The target is an archaeal SprT-like domain-containing protein, possibly just one domain of it. The site takes in a glycine-rich loop, a short strand and a neighboring helical surface rich in aromatic and acidic side chains.

Target sequence: MEQKLQEIFNHYNKKYRLNLKLILNPFTKIGGGAYFTGMTKTITIHLQRLLTYYHNSPTFRKRIGKIDVNILPIFALLHEFKHAIERCKDADEYDYKYFSFTGNYHKNPAELEADAFARKELNKWI

Starting design, a 92-residue helical minibinder: MDEELKKDIKELKEIIKVIEKEDKKDIGGFKNLKKLEEVLKDLPKDDPDYIELVKLIKEVKKIYNKNKDKPDIKELRDIVFQIFEIVSHYRD

The structures here are computed, and each outcome reflects a prediction about the interface rather than a measured affinity. Every round modifies the parent sequence, meaning the best design so far.

## Round 1: K31I and R77K

Next to the parent sequence, the K31I/R77K variant is predicted to bind much worse. In the parent, binder K31 in helix 2 only grazes target F101 and G103, while R77 in helix 4 rests against target Y96. The variant has no reliable pose. Lysine may replace arginine's flat guanidinium poorly beside a ring, but either substitution could be responsible.

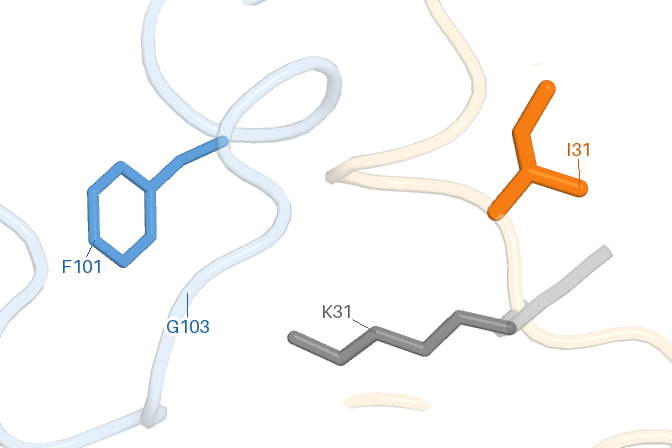
K31I near target F101 and G103, with the variant laid onto the earlier pose, the old side chain gray, the new one orange and target residues blue. Here and below, any dashes link polar atoms that lie close in one sampled model; the text follows the consensus of the predictions, so the two can differ.

## Round 2: F81M and Q82L

For the binder carrying F81M and Q82L, the modelled association is less favorable than for the parent. Both positions lie in helix 4, where F81 lies against target D95, Y96 and F99, and Q82 against M39. The variant cannot be placed with confidence. It gives up both an aromatic ring and a polar amide, and their costs can't be separated here.

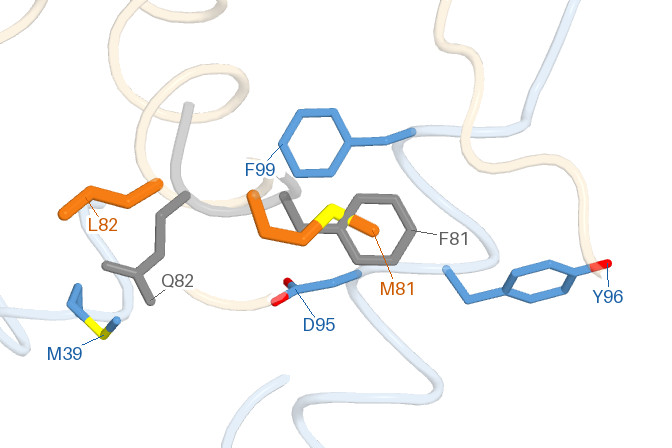
F81M and Q82L with target M39, D95, Y96 and F99.

## Round 3: E85D

With E85D, the binder is predicted to grip the target about the same. E85, in helix 4, hydrogen bonds to the backbone of target G38 and M39 and contacts T37 and F99, but sits near the like-charged D95. The shorter aspartate keeps the G38 bond and the F99 contact, and binder H89 shifts its hydrogen bond from the F36 backbone to T37. A carboxylate that still reaches G38 seems sufficient. The parent stays.

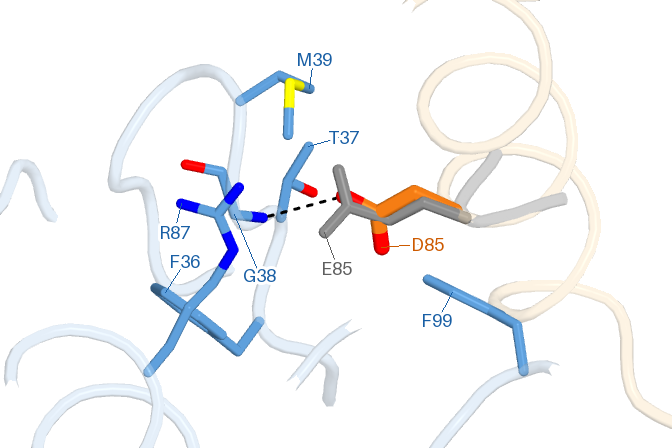
E85D with target F36, T37, G38, M39, R87 and F99.

## Round 4: I27D

With I27D, the binder is expected to bind far less tightly. I27 sits in a binder loop and leans on target Y96, and with aspartate no dependable pose emerges. A short, charged side chain probably covers that ring badly, and it adds negative charge near an already acidic helix.

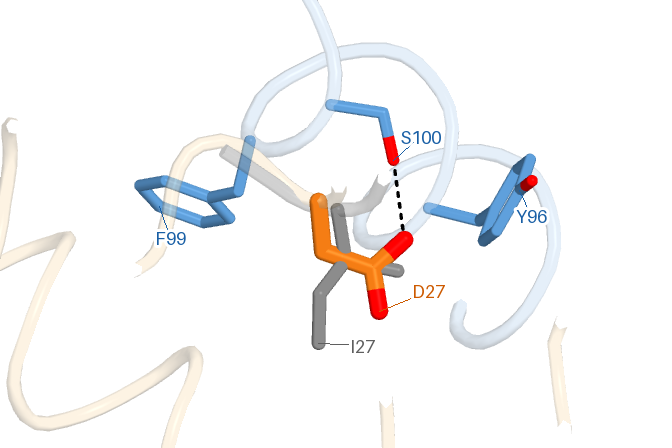
I27D with target Y96, F99 and S100.

## Round 5: K74M and Q82H

The K74M/Q82H variant is predicted to bind as well as the parent. Methionine removes the salt bridge from binder K74, in helix 4, to target D92, while H82 takes over the contact with M39. Target M39 also loses its hydrogen bond to binder E85 and its contact with I86. The K74 bridge looks dispensable, unless histidine is compensating. Neither substitution is kept.

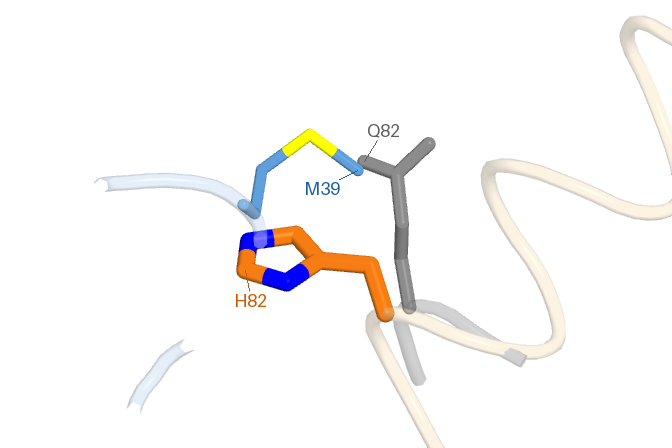
Q82H beside target M39.

## Round 6: D78E

For the binder carrying D78E, the computed association is on par with the parent's. D78, in helix 4, lies close to the like-charged target D92, whereas E78 makes no lasting contact. Target D92 also swaps salt-bridge partners, from binder K74 to R77. The charges seem to rearrange for no net gain, and D78 stays.

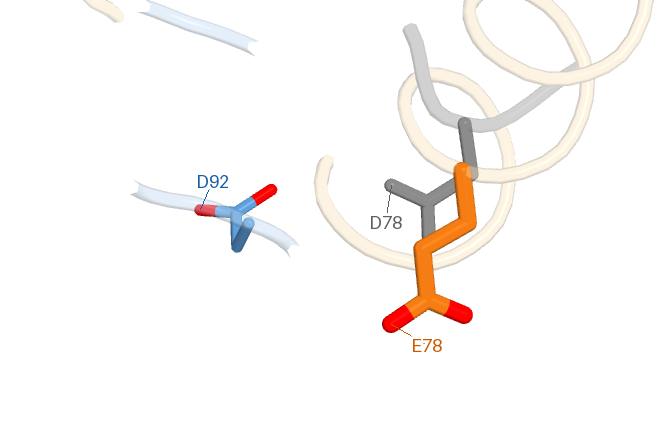
D78E beside target D92.

## Round 7: I27W and F81M

With I27W and F81M, the modelled grip is about the same. W27 still covers target Y96, while M81 keeps D95 but loses the phenylalanine's contacts with Y96 and F99. The larger tryptophan may offset that loss. Alternatively, F81M may be fairly harmless, which would point to Q82L in round 2. The parent is unchanged.

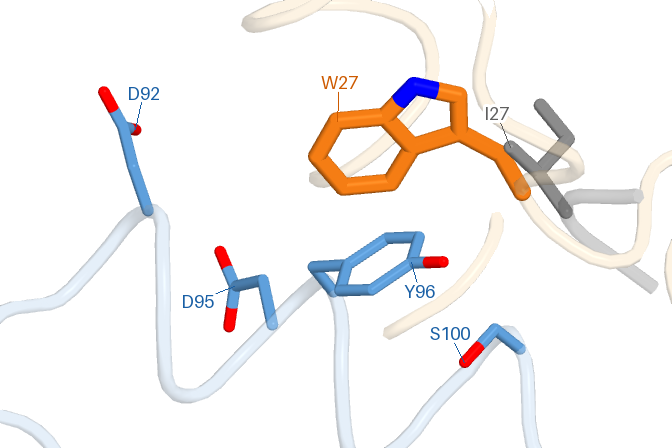
I27W with target D92, D95, Y96 and S100.

## Round 8: N32Q

With N32Q, the binder is expected to bind just as tightly. This helix 2 position only brushes target F99 with either amide, so the extra methylene apparently finds nothing useful to do. N32 stays.

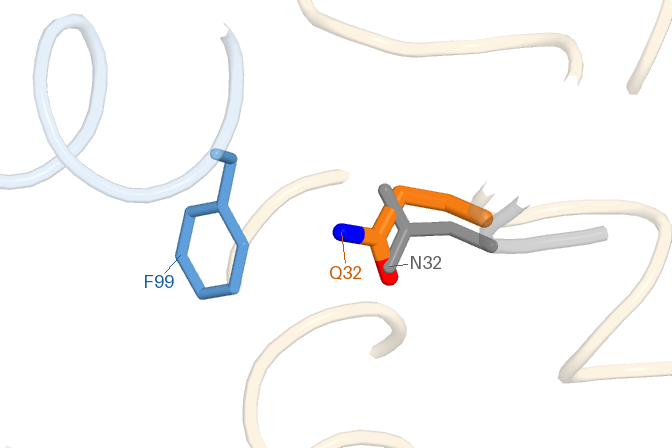
N32Q beside target F99.

## Round 9: Y90H

Next to the parent sequence, the Y90H variant binds equally well in the prediction. Y90, late in helix 4, lies on target I30 and G31, and histidine retains only I30. The links from binder E85 and I86 to target M39 also drop out. A smaller ring appears adequate here, but it isn't carried forward.

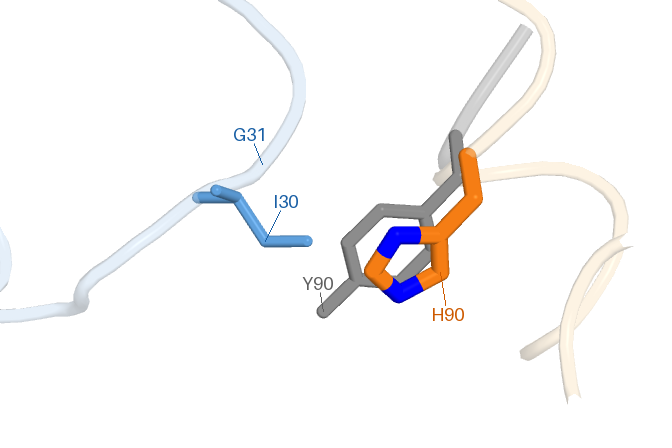
Y90H with target I30 and G31.

## Round 10: D42G and L43I

With D42G and L43I together, the predicted association matches the parent's. D42, at the end of helix 2, skims target I30, and the loop residue L43 rests on it; neither replacement holds a contact. Binder K31 gains a contact with target T102, while H89 loses its bond to the F36 backbone and Y90 leaves G31. This edge of the interface seems forgiving, and the parent stands.

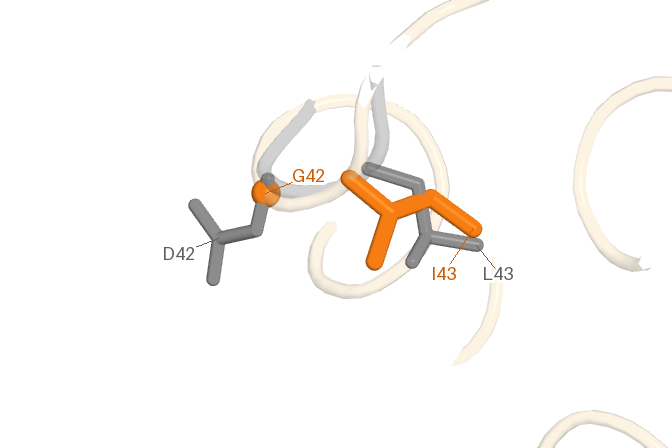
D42G and L43I, with the old binder laid onto the new pose and no target residue close enough to draw.

## Round 11: E85I

With E85I, the binder is predicted to grip the target much worse, and no convincing pose is found. Isoleucine cannot make the glutamate's hydrogen bonds to the backbone of target G38 and M39. Since aspartate is tolerated, the likely requirement is an acceptor for that backbone, which seems to outweigh any repulsion from target D95.

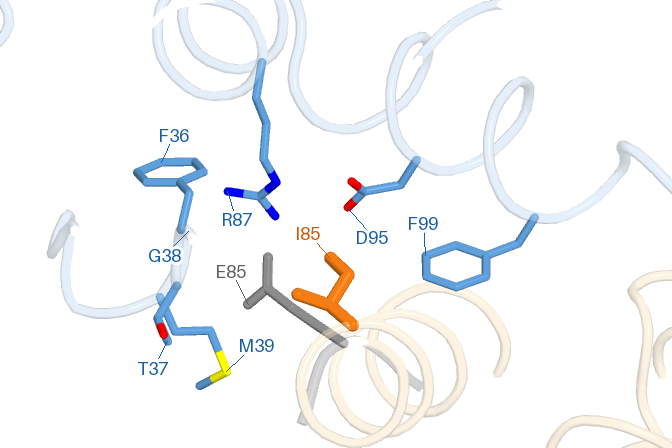
E85I with target F36, T37, G38, M39, R87, D95 and F99.

## Round 12: K31Y, Q82V and E85Y

With K31Y, Q82V and E85Y, the binder is expected to bind far less tightly. The parent's light touch on target F101 and G103, its packing on M39 and its backbone bonds at G38 and M39 are all at stake, and the new pose is too uncertain to read. Losing the carboxylate at 85 fits round 11, though the other substitutions may contribute.

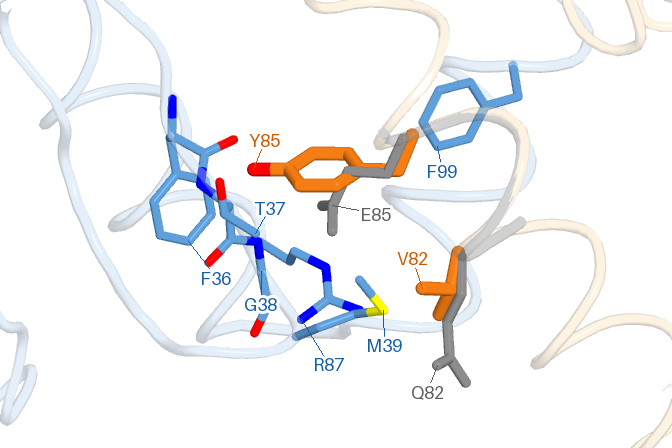
E85Y and Q82V laid onto the earlier pose, with target F36, T37, G38, M39, R87 and F99.

## Round 13: P44L

The P44L variant is predicted to bind as well as the parent. P44, in a binder loop, sits against target K29, which leucine hardly reaches. That peripheral contact probably contributes little. Proline is retained.

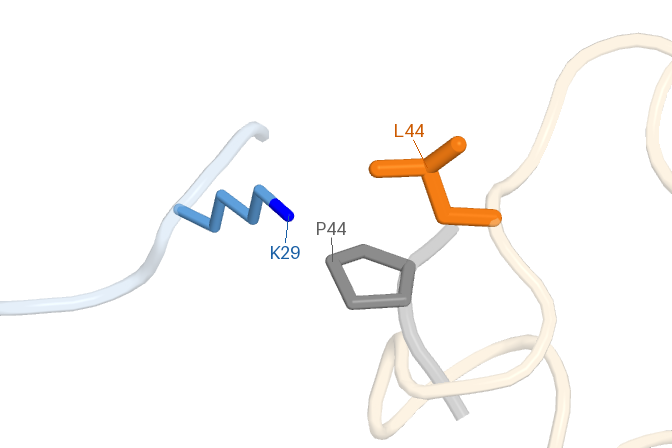
P44L beside target K29.

## Round 14: K25V and F81S

For the binder carrying K25V and F81S, the modelled association is strongly disfavored relative to the parent. The loop residue K25 and F81 both lie against target Y96, with F81 also covering D95 and F99. The variant yields no trustworthy pose. Shortening both side chains plausibly strips too much cover from this aromatic patch, though neither is tested alone.

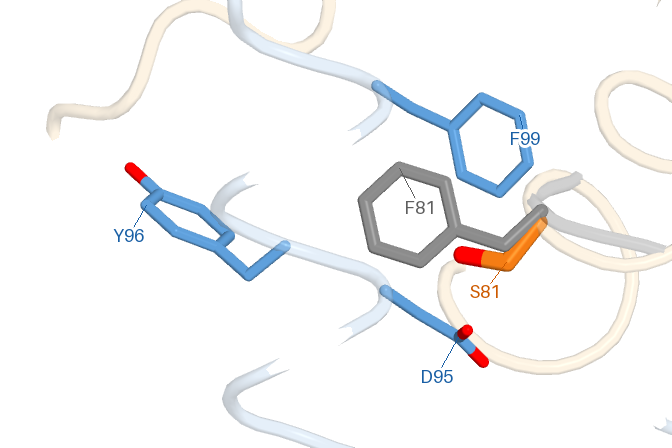
F81S laid onto the earlier pose, with target D95, Y96 and F99.

## Round 15: I27M

With I27M, the predicted grip is much better, and this becomes the parent sequence. Methionine packs on target Y96, as isoleucine does. Binder R77 gains a salt bridge to target D92, while E85 and I86 lose their links to M39. Those shifts also appear in neutral rounds, so the contacts don't explain the size of the gain. A flexible, unbranched, nonpolar chain may simply fit the ring better.

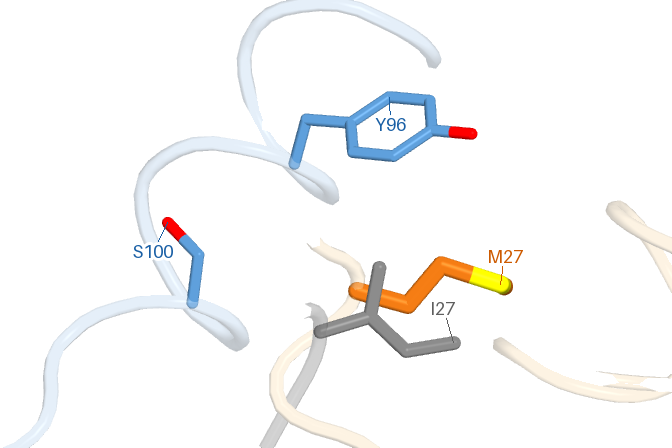
I27M with target Y96 and S100.

## Round 16: K25R and D26S

With K25R and D26S, the binder is expected to bind more tightly. R25 keeps the contact with target Y96 and adds a salt bridge to E93. Next door in the loop, S26 only brushes Y96 and S100, where D26 lay against S100, and binder K31 picks up target T102. The new bridge and the removal of an acid could both suit this acidic helix. Both substitutions are carried forward.

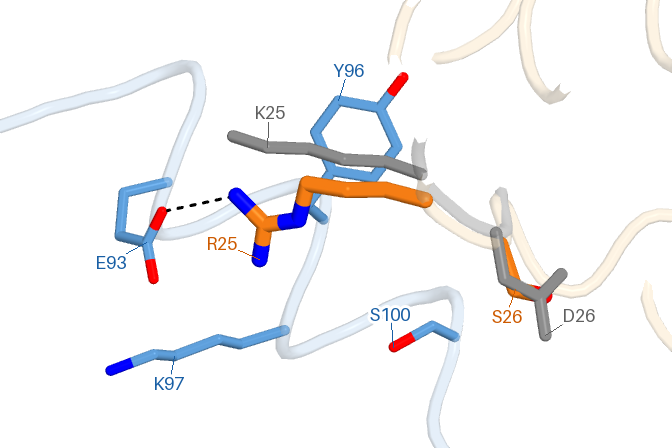
K25R and D26S with target E93, Y96, K97 and S100.

## Round 17: D47V, E85D and D92H

Next to the parent sequence, the D47V/E85D/D92H variant is predicted to bind better, and all three substitutions are kept. V47, in a loop, gives up a faint contact with target I30. D85 keeps the G38 backbone bond but leaves T37. At the binder's C-terminus, H92 grazes target Y53, where aspartate grazed both Y53 and H106. Binder K31 loses target T102, and R91 loses its hydrogen bond to Y105.

These contacts offer no clear reason for the gain. E85D alone is neutral on the earlier parent, so shedding two acids may help, but that is a guess.

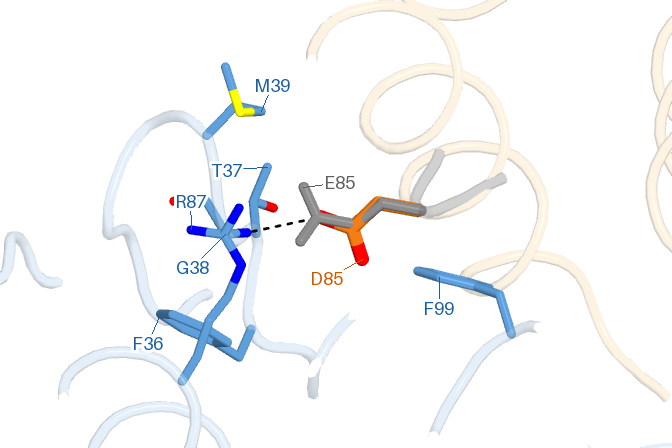
E85D with target F36, T37, G38, M39, R87 and F99.

## Round 18: Q82N

For the binder carrying Q82N, the computed association is favored over the parent's, and the variant takes its place. Asparagine lies against target M39 just as glutamine does, so no new contact accounts for it. A compact polar side chain may fit best: histidine appears in a neutral variant, and leucine and valine only in weaker ones, all alongside other substitutions.

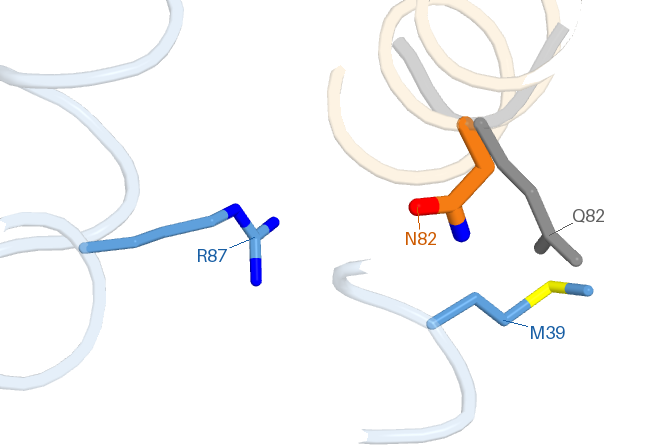
Q82N with target M39 and R87.

## Round 19: E37R and D42K

With E37R and D42K, the binder is predicted to grip the target worse. In helix 2, position 37 makes no stable contact either way, and K42 just reaches target I30. Target Y105 trades binder H92 for R91. These small shifts don't explain the decline, though reversing two charges could disturb the helix. Neither substitution is kept.

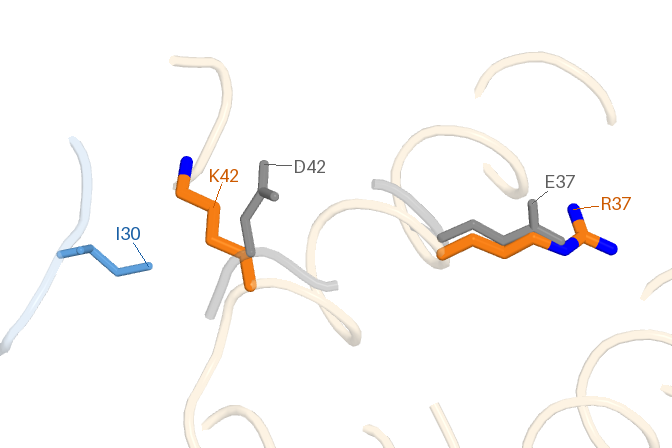
E37R and D42K with target I30.

## The resulting design

The best design comes from round 18 and carries K25R, D26S, I27M, D47V, Q82N, E85D and D92H. Its modelled interface is confident, and it is predicted to bind far better than the start.

Final sequence: MDEELKKDIKELKEIIKVIEKEDKRSMGGFKNLKKLEEVLKDLPKDVPDYIELVKLIKEVKKIYNKNKDKPDIKELRDIVFNIFDIVSHYRH

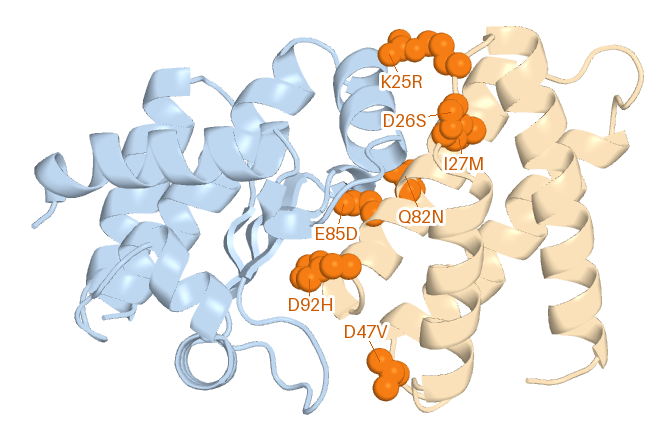
The final complex, with the target pale blue, the binder pale orange and side chains that differ from the start as orange spheres.

## What this target wants

The predictions favor generous cover of target Y96 and F99. Binder R25, M27, R77 and F81 surround Y96, D23 hydrogen bonds to it, and F81 and F84 lie on F99. Methionine does best among the residues tried at 27, and 81 seems to need bulk. Basic side chains at 25, 74 and 77 pair with target E93 and D92, although the one at 74 looks expendable.

They also favor a carboxylate at binder 85 for the G38 backbone and a small amide at 82 against M39. In the final model, H89 holds the target strand at Y35 to T37, Y90 covers I30 and G31, and K31 and N32 bond to the backbone of F101 and F99. Binder positions 42 to 44 tolerate some change.

The predictions argue against an acid at 27 and a hydrophobic residue at 85. With less certainty, since the substitutions come in pairs, they also disfavor shrinking 25 and 81 together, combining K31I with R77K, and reversing the charges at 37 and 42.